The target is a peptidyl-prolyl cis-trans isomerase from Gammaproteobacteria.

Target sequence: MDQQKIGPRSRVTFHFSLATTDGTEIASTFGDSPTTVTLGDGSLNEGLEHALYGLTSGEEQTLTLTPSQAFGPRDEGKTRRLPRSDFPAGMELAEGLVIAFETPGGEEVAGIVLALEEEEVEIDFNHPLAGQEVVFRVRILDVGPPPDDATGE

Starting minibinder sequence: SNFPERVELEFEGRLKDPEKRRRAERLRRSLERVKRRMEERGESPVDIQIMLFFIYRAYAGILPLDPGDEVTVRIRLVPAQ

In silico complex, binder last:
Amino acid sequence: MDQQKIGPRSRVTFHFSLATTDGTEIASTFGDSPTTVTLGDGSLNEGLEHALYGLTSGEEQTLTLTPSQAFGPRDEGKTRRLPRSDFPAGMELAEGLVIAFETPGGEEVAGIVLALEEEEVEIDFNHPLAGQEVVFRVRILDVGPPPDDATGE
Amino acid sequence: SNFPERVELEFEGRLKDPEKRRRAERLRRSLERVKRRMEERGESPVDIQIMLFFIYRAYAGILPLDPGDEVTVRIRLVPAQ
């Protein structure tokens, strides 16, 4: 059986899971339907796509990816300590609460409450997995050409 | 918007305490709003899945359930349709 190796723009059907190194499972398709992506279409971040390169149908792999291989380093400039007075009176603040903020460029961004202190609120605007190692488990079910190459077949 | 997958958010609960019901409803609306905004920005379904998971995890840690409460939250990648 001629099996294609995963490369740029491969259409891949697979199961995957993402977990932190402490074993917390963040996302998983195992036990549900597999996902199908065309590499380069933006469905997966680039580091996760590169971890798939070279695999063929039927292969399974578990890798621990560094931040540079996964979701990048934390940017401490994206963590802010804001006085509680910056928040509307009566707003219930809690760890994990998502608050919309406007950047200087006018873009609306979400920030996640990291900590509540007596006079300040710590807000994180980083990607939730920035700076973390992630465990990326995959089971490859099918590898095919990109959909545009399949036109007219 | 043209990804082959999308994030499906399922949030169902039977909560006896009216205050908990109100807080759960605010969380549901927040999760849906974040999902919509990330979709509007063209962010990937995997990134949306991750963001919603962490928001829910952090919120769940401050809303403990009583005996008899039932909450089901599923955040899944499903085929686009």
């Amino acid at each position: 059986m001629d099996q294609q190796k995963i490369g740029p723009r491969s259409r891949v059907t697979f199961h995957f899971s993402l977990a932190t190194t402490d074993g917390t499972e963040i996302a998983s398709t195992f036990g549900d339907s597999p996902t199908t992506v065309t590499l380069g279409d933006g469905s997966l971040n680039e580091g996760l796509e590169h971890a798939l390169y070279g695999l063929t149908s039927g292969e399974e792999q578990t890798l621990t990816l560094t931040p540079s291989q996964a979701f990048g380093p934390r940017d401490e400039g994206k963590t802010r300590r804001l006085p509680r007075s910056d928040f509307p009176a009566g707003m219930e603040l809690a760890e994990g609460l998502v608050i919309a903020f406007e950047t200087p460029g006018g873009e609306e961004v979400a920030g996640i409450v990291l900590a509540l202190e007596e006079e300040e609120v710590e807000i994180d605007f980083n990607h939730p997995l920035a700076g973390q190692e992630v465990v990326f488990r995959v089971r490859i079910l099918d590898v095919g050409p990109p959909p545009d190459d399949a036109t007219g077949e | 918007s043209n990804f082959p997958e999308r994030v499906e958010l399922e949030f169902e609960g039977r909560l006896k305490d009216p205050e908990k019901r109100r807080r759960a409803e605010r969380l549901r609306r927040s999760l849906e709003r974040v999902k919509r905004r990330m979709e509007e920005r063209g962010e990937s379904p995997v990134d949306i899945q991750i963001m919603l998971f962490f928001i829910y995890r952090a919120y769940a840690g401050i809303l403990p359930l009583d005996p008899g409460d039932e909450v089901t939250v599923r955040i899944r990648l499903v085929p686009a349709q």

Every structure and binding effect described here was predicted by computation, and none was measured.

The first mutant carried Phe54→Tyr, in the binder's second helix. The starting design had no dependable pose on the target, so Phe54 had no contacts that could be assigned. The mutation appeared detrimental to predicted binding. The mutant also lacked a reliable pose, leaving no structural explanation for why adding a hydroxyl to the ring should hurt. The starting design remained the parent.

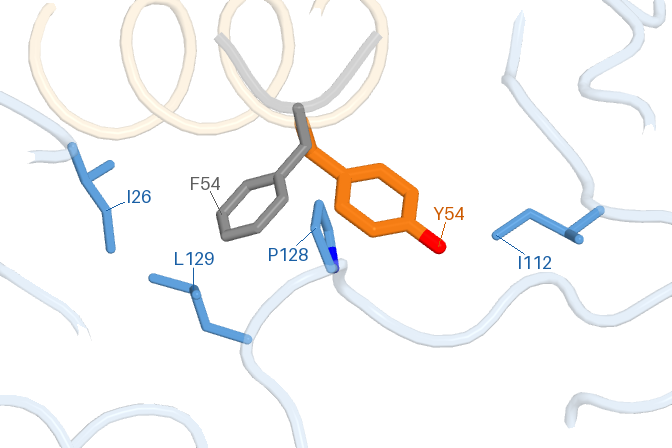
Phe54→Tyr near target Ile26, Ile112, Pro128 and Leu129, with the old side chain in gray, the new one in orange and target residues in blue. Each close-up shows one of several predicted models, with close polar atoms joined by dashes; some don't hold up in repeat predictions, and the text doesn't count them.

Glu5→Phe changed a residue in the binder's first strand, again with no known contacts. There was reason to expect that it made binding much stronger. The binder now settled into a well-defined pose, with Phe5 resting against the target's Thr35, Val37 and Ser43. Glutamate is costly to strip of water, whereas an aromatic ring gains from burial, so Phe5 probably suited this partly nonpolar patch and helped anchor the binder. This mutant became the parent.

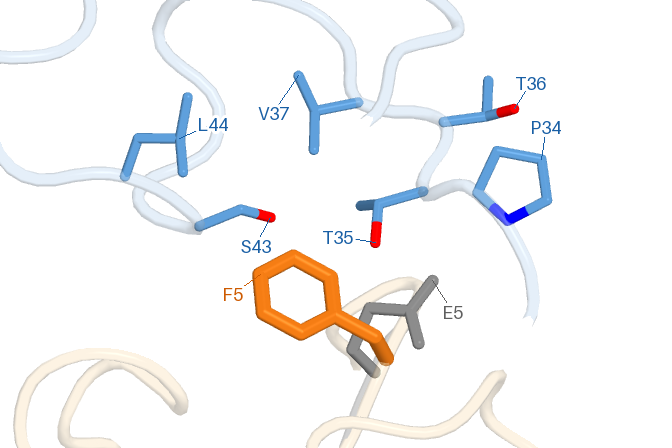
Glu5→Phe beside target Pro34, Thr35, Thr36, Val37, Ser43 and Leu44.

The next mutant combined Ser44→Gln, Val46→Gly and Met51→Glu. In the parent, the loop residue Ser44 hydrogen-bonded to the backbone of target Ser43. In the second helix, Val46 grazed target Phe16, Ser43, Leu44, Asn45 and Leu48, while Met51 lay against target Ala110 and Pro128. The modelled interaction was greatly weakened, and no reliable pose remained. Glycine removes a side chain and tends to destabilize a helix, and glutamate puts a charge against nonpolar partners. Either could have been costly, as could the loop change, but their effects could not be separated.

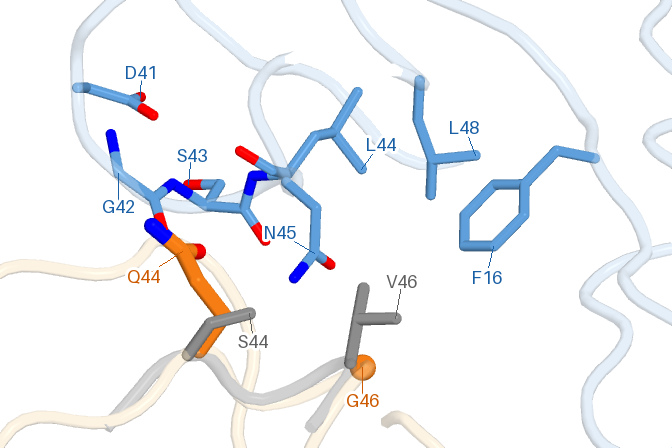
Val46→Gly and Ser44→Gln, overlaid on the parent's pose, near target Phe16, Asp41, Gly42, Ser43, Leu44, Asn45 and Leu48.

Phe5→Trp, Arg33→Glu and Ile50→Asn were made together. Phe5 sat on target Thr35, Val37 and Ser43, and Arg33, in the first helix, brushed target Ala100 and Glu108. Ile50, in the second helix, nestled among target Ile26, Phe71, His127, Pro128 and Leu129. The binder bearing these mutations was predicted to stick far worse than the parent, and it lost its defined pose. Asparagine would bring a polar amide into a largely hydrophobic pocket. However, tryptophan might also have crowded the strand contact, and Glu33 might have been repelled by target Glu108.

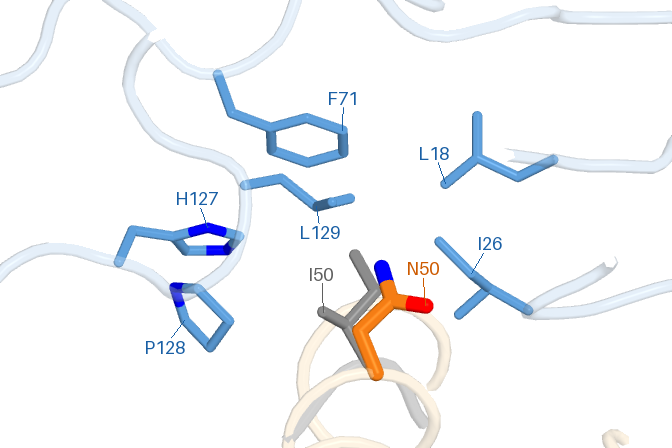
Ile50→Asn, overlaid on the parent's pose, among target Leu18, Ile26, Phe71, His127, Pro128 and Leu129.

Another mutant carried Arg23→Lys, Ile50→Met and Arg57→Leu. Arg23, in the first helix, leaned on target Glu92 and formed a salt bridge with it. Ile50 occupied its pocket, and Arg57, farther along the second helix, lightly touched target Asp22 and Thr24. The computed verdict was a severely impaired binder, which could no longer be placed with confidence. Methionine is hydrophobic but longer and more flexible than isoleucine, so it may have fitted poorly. Removing a positive charge near target Asp22 was another possible cause.

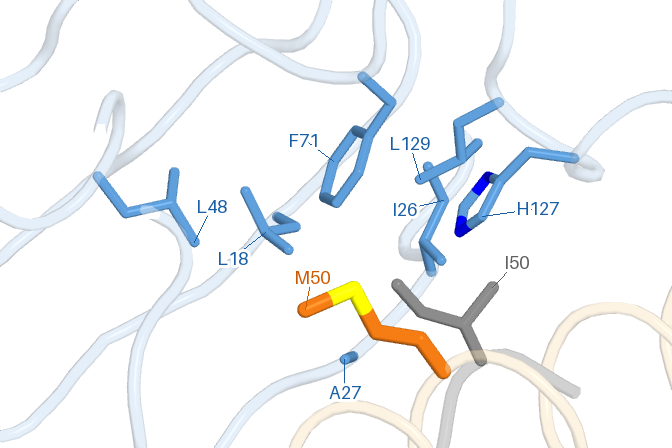
Ile50→Met among target Leu18, Ile26, Ala27, Leu48, Phe71, His127 and Leu129.

Arg41→Lys was paired with Ile50→Val. Arg41, at the end of the first helix, only skimmed target Glu108, while Ile50 had its pocket contacts. Judged against the parent, the mutant's predicted hold was looser. Lys41 had no lasting contact, and Val50 kept target Ile26, His127 and Leu129 but lost Phe71 and Pro128. Elsewhere, binder Arg33 settled against target Glu108, while the hydrogen bonds from binder Ser44 to target Ser43 and from binder Asp47 to target Asn45 disappeared. Valine keeps isoleucine's branching but is one carbon smaller, so it plausibly underfilled the pocket, though Lys41 may have shared the blame.

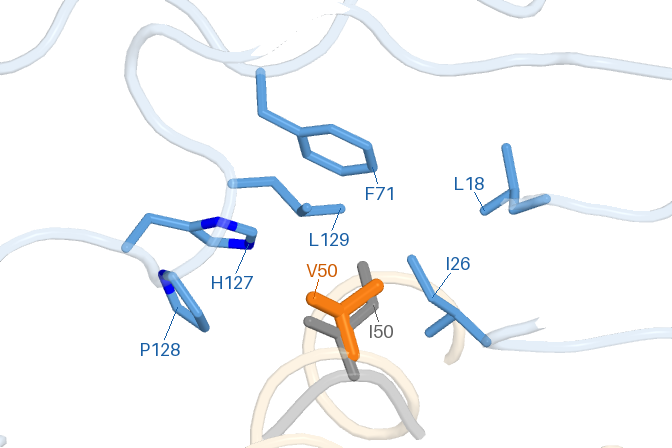
Ile50→Val among target Leu18, Ile26, Phe71, His127, Pro128 and Leu129.

Arg33→Gln and Arg57→Leu replaced residues at the margins of the interface, the former just reaching target Ala100 and Glu108, the latter target Asp22 and Thr24. The pair appeared highly detrimental to predicted binding. Neither new residue held a contact, and binder Asp47 lost its hydrogen bond to target Asn45. Such small contact changes hardly explained so large a drop. Both arginines had been near acidic target residues, however, and charges can attract without close packing, so lost electrostatic attraction was a reasonable guess.

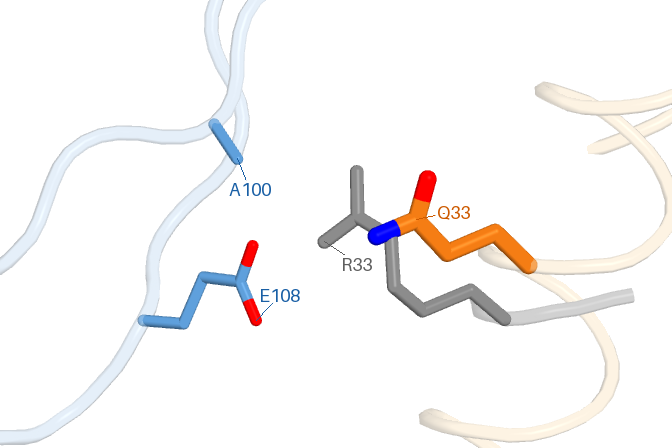
Arg33→Gln near target Ala100 and Glu108.

Ser44→Gly and Ile50→Phe altered the serine bonded to the backbone of target Ser43 and the isoleucine in the pocket around target Ile26 and Leu129. There was reason to expect much weaker binding from this mutant, for which no dependable pose emerged. A rigid aromatic ring may have been too bulky for the pocket, and glycine may have loosened the loop leading into the second helix. Neither mutation was tested alone.

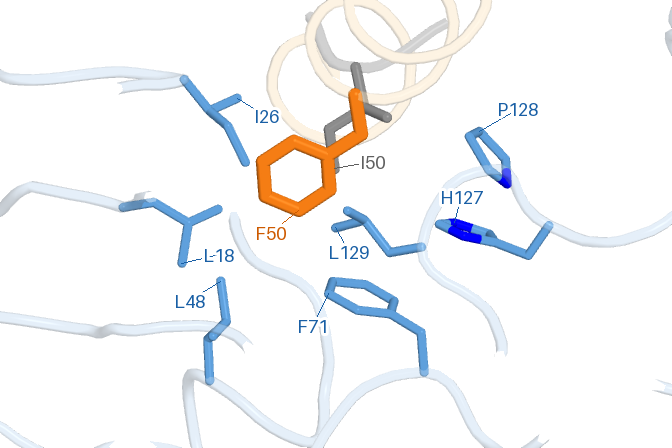
Ile50→Phe among target Leu18, Ile26, Leu48, Phe71, His127, Pro128 and Leu129.

Arg23→Lys was then made by itself, at the arginine that both packed against target Glu92 and paired with its charge. In this mutant, the modelled interaction was preserved. Lys23 kept the salt bridge without the packing, suggesting that either positive side chain could serve. It also made this mutation an unlikely cause of the earlier failure alongside Ile50→Met and Arg57→Leu. The parent kept its arginine.

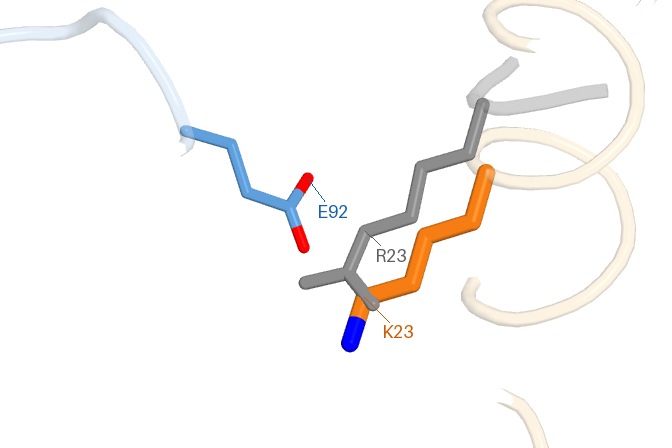
Arg23→Lys beside target Glu92.

Ile50→Pro was another single mutation, at the residue enclosed by target Ile26, Phe71, His127, Pro128 and Leu129. The binder bearing it was expected to stick far worse than the parent, and its pose became uncertain. Here the loss could be assigned to position 50. Proline cannot reach as far as isoleucine and lacks the backbone NH used in helical hydrogen bonding, so it probably both vacated the pocket and distorted the helix.

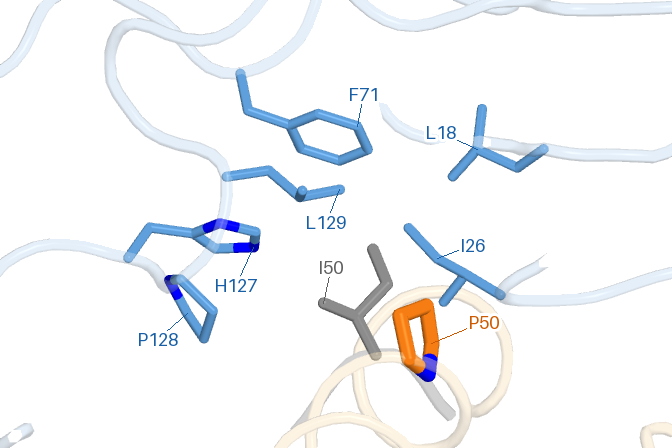
Ile50→Pro, overlaid on the parent's pose, among target Leu18, Ile26, Phe71, His127, Pro128 and Leu129.

Val46→Ile and Ile50→Leu changed neighbors on one face of the second helix, where Val46 lightly met the patch around target Phe16 and Ile50 filled the adjacent pocket. The prediction was a badly impaired binder, without a trustworthy pose. Leucine has the same volume as isoleucine but branches one carbon farther from the backbone. The result was consistent with a pocket sensitive to shape as well as hydrophobicity, although Ile46 could also have been responsible.

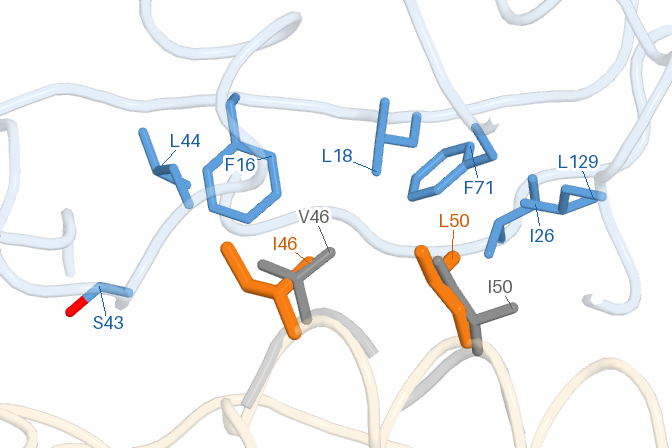
Ile50→Leu and Val46→Ile near target Phe16, Leu18, Ile26, Ser43, Leu44, Phe71 and Leu129.

Asp47→Glu and Gly61→Arg both fell in the second helix. Asp47 hydrogen-bonded to target Asn45 and His127, whereas Gly61 had no persistent partner. Relative to the parent, the mutant's predicted hold was firmer. Glu47 kept only the bond to His127, and Arg61 showed no stable contact in this model. Binder Phe53 gained packing against target Glu25, and binder Ser44 traded its hydrogen bond for packing against target Ser43. The bonds to Asn45 and Ser43 therefore seemed dispensable. Both new residues favor helices more than those they replaced, and arginine added positive charge opposite an acidic target, but neither could be credited alone. This mutant became the parent.

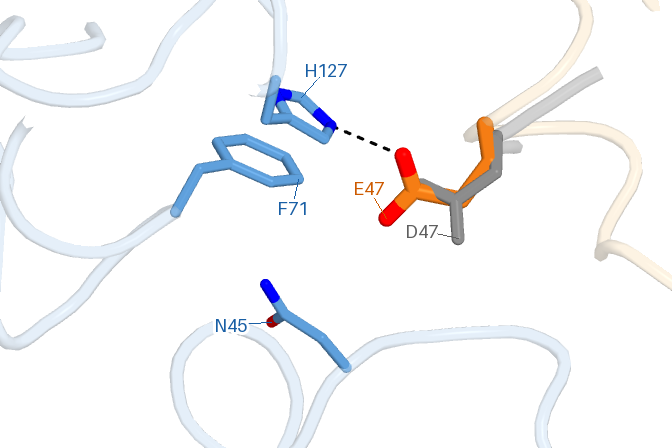
Asp47→Glu near target Asn45, Phe71 and His127.

Gly13→Ser, Val46→Leu and Tyr56→Asn followed. Gly13, in the first strand, and Tyr56, in the second helix, had no regular contact with the target, while Val46 now rested on target Phe16. The combination appeared beneficial to predicted binding. Leu46 stayed on Phe16, Ser13 and Asn56 found no partners, and binder Ile50 additionally reached target Leu18. Leucine is larger than valine and better suited to a helix, so it may have improved the seating of this hydrophobic face, though its contribution was not isolated. All three mutations passed into the new parent.

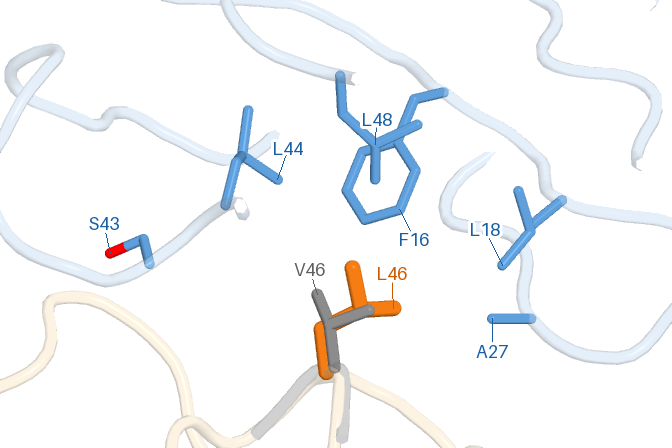
Val46→Leu near target Phe16, Leu18, Ala27, Ser43, Leu44 and Leu48.

The next mutant carried Phe3→Tyr, Val34→Thr and Thr72→Ile. Phe3, in the binder's N-terminal loop, lay on target Gly42 and Ser43. Val34, in the first helix, and Thr72, in the second strand, did not consistently touch the target. There was reason to expect binding neither stronger nor weaker than the parent's. Tyr3 kept the same partners and the other two residues stayed out of contact, which probably explained the lack of effect. The parent was retained.

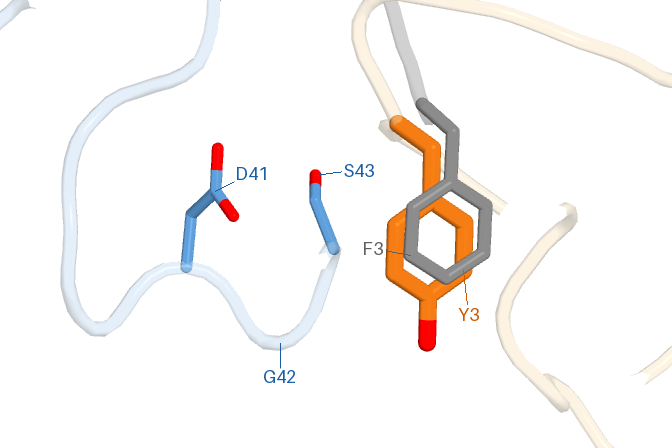
Phe3→Tyr beside target Asp41, Gly42 and Ser43.

Ser30→Asp placed a negative charge in the first helix, where the serine had no steady target partner. The computed interaction was essentially preserved. Asp30 had no partner either, and although binder Arg22 gained a salt bridge with target Glu92, it brought no evident advantage. Position 30 seemed peripheral enough to tolerate the charge, and the mutation was not kept.

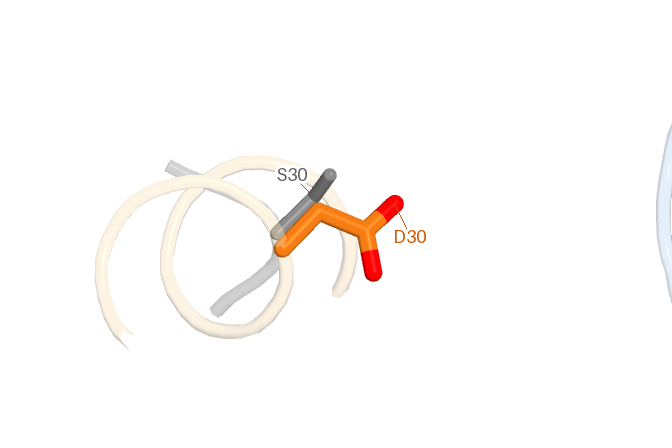
Ser30→Asp, with no target residue close enough to be drawn.

Phe3→Tyr and Ser30→Asp were then combined with Glu12→Arg, in the first strand. Of the original residues, only Phe3 regularly touched the target, at Gly42 and Ser43. This binder was predicted to stick about as well as the parent. Tyr3 kept those contacts, Arg12 made none, and Asp30 just brushed target Val98. Binder Arg26 exchanged its salt bridge with target Glu92 for a hydrogen bond to that residue's backbone, suggesting an adaptable polar edge. The parent stayed unchanged.

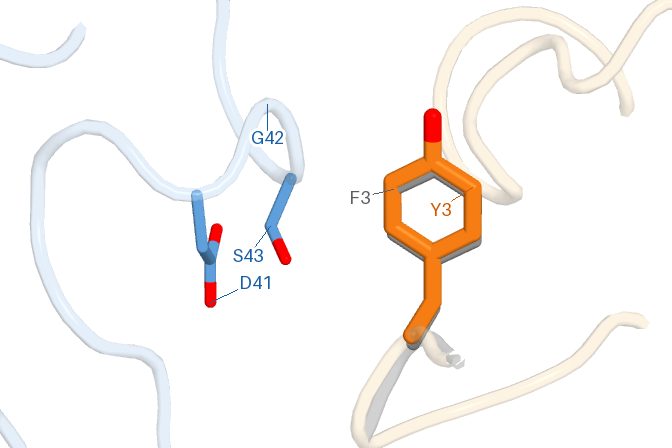
Phe3→Tyr, from the triple mutant, near target Asp41, Gly42 and Ser43.

Phe3→Tyr was also made alone, changing only the ring that lay against target Gly42 and Ser43. The predicted verdict was an equivalent binder. Tyrosine made the same contacts, so the ring probably did the work and the hydroxyl added little. The parent kept Phe3.

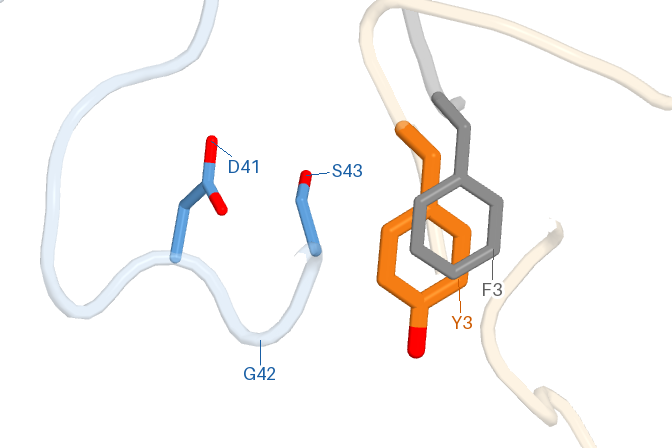
Phe3→Tyr alone, next to target Asp41, Gly42 and Ser43.

The best design overall therefore carried Glu5→Phe, Gly13→Ser, Val46→Leu, Asp47→Glu, Tyr56→Asn and Gly61→Arg. It had a well-defined modelled interface and was predicted to bind far better than the starting design.

Final minibinder sequence: SNFPFRVELEFESRLKDPEKRRRAERLRRSLERVKRRMEERGESPLEIQIMLFFINRAYARILPLDPGDEVTVRIRLVPAQ

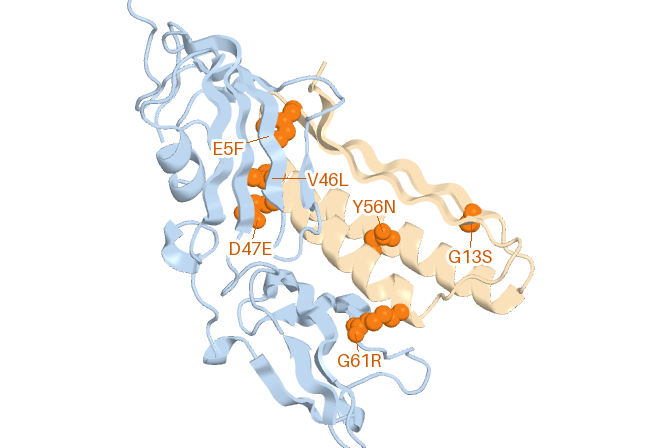
The whole final complex, with the target in pale blue, the binder in pale orange and side chains that differ from the start as orange spheres.

Against this target, the predictions favored a hydrophobic face on the binder's second helix, centered on Ile50 in the pocket of target Leu18, Ile26, Phe71, His127, Pro128 and Leu129. Around it, binder Leu46 and Leu77 covered target Phe16, Met51 met target Pro128, Phe53 lay along target Thr24 to Ile26, and Phe54 touched target Ile26, Pro128 and Leu129. Binder Ile55, Ala58, Tyr59 and Ile62 extended the packing to target Val98, Gly96, Leu97 and Ala94, respectively. At the N-terminus, the predictions favored phenylalanine over glutamate at position 5, against target Val37 and Ser43, which was the clearest single gain. Position 3 accepted either phenylalanine or tyrosine.

Around this core, the favored design placed positive side chains opposite the target's glutamates. Binder Arg23 and Arg26 paired with target Glu92, with lysine also serving at 23, and Arg37 paired with target Glu108. Arg61, which showed no contact when introduced, paired with target Glu95 in the final model. Binder Glu47 and Gln49 supplied hydrogen bonds to target His127 and the backbone of target Ile26.

The predictions argued most consistently against replacing Ile50. Every mutant with Asn, Met, Val, Phe, Pro or Leu there fared worse, the valine mutant least so, although only proline was tested alone. They also disfavored removing Arg33 and Arg57 together, and combining glycine at 46 with glutamate at 51 and glutamine at 44. Tyrosine at 54 was disfavored too, though only in the starting design, before the binder had a settled pose.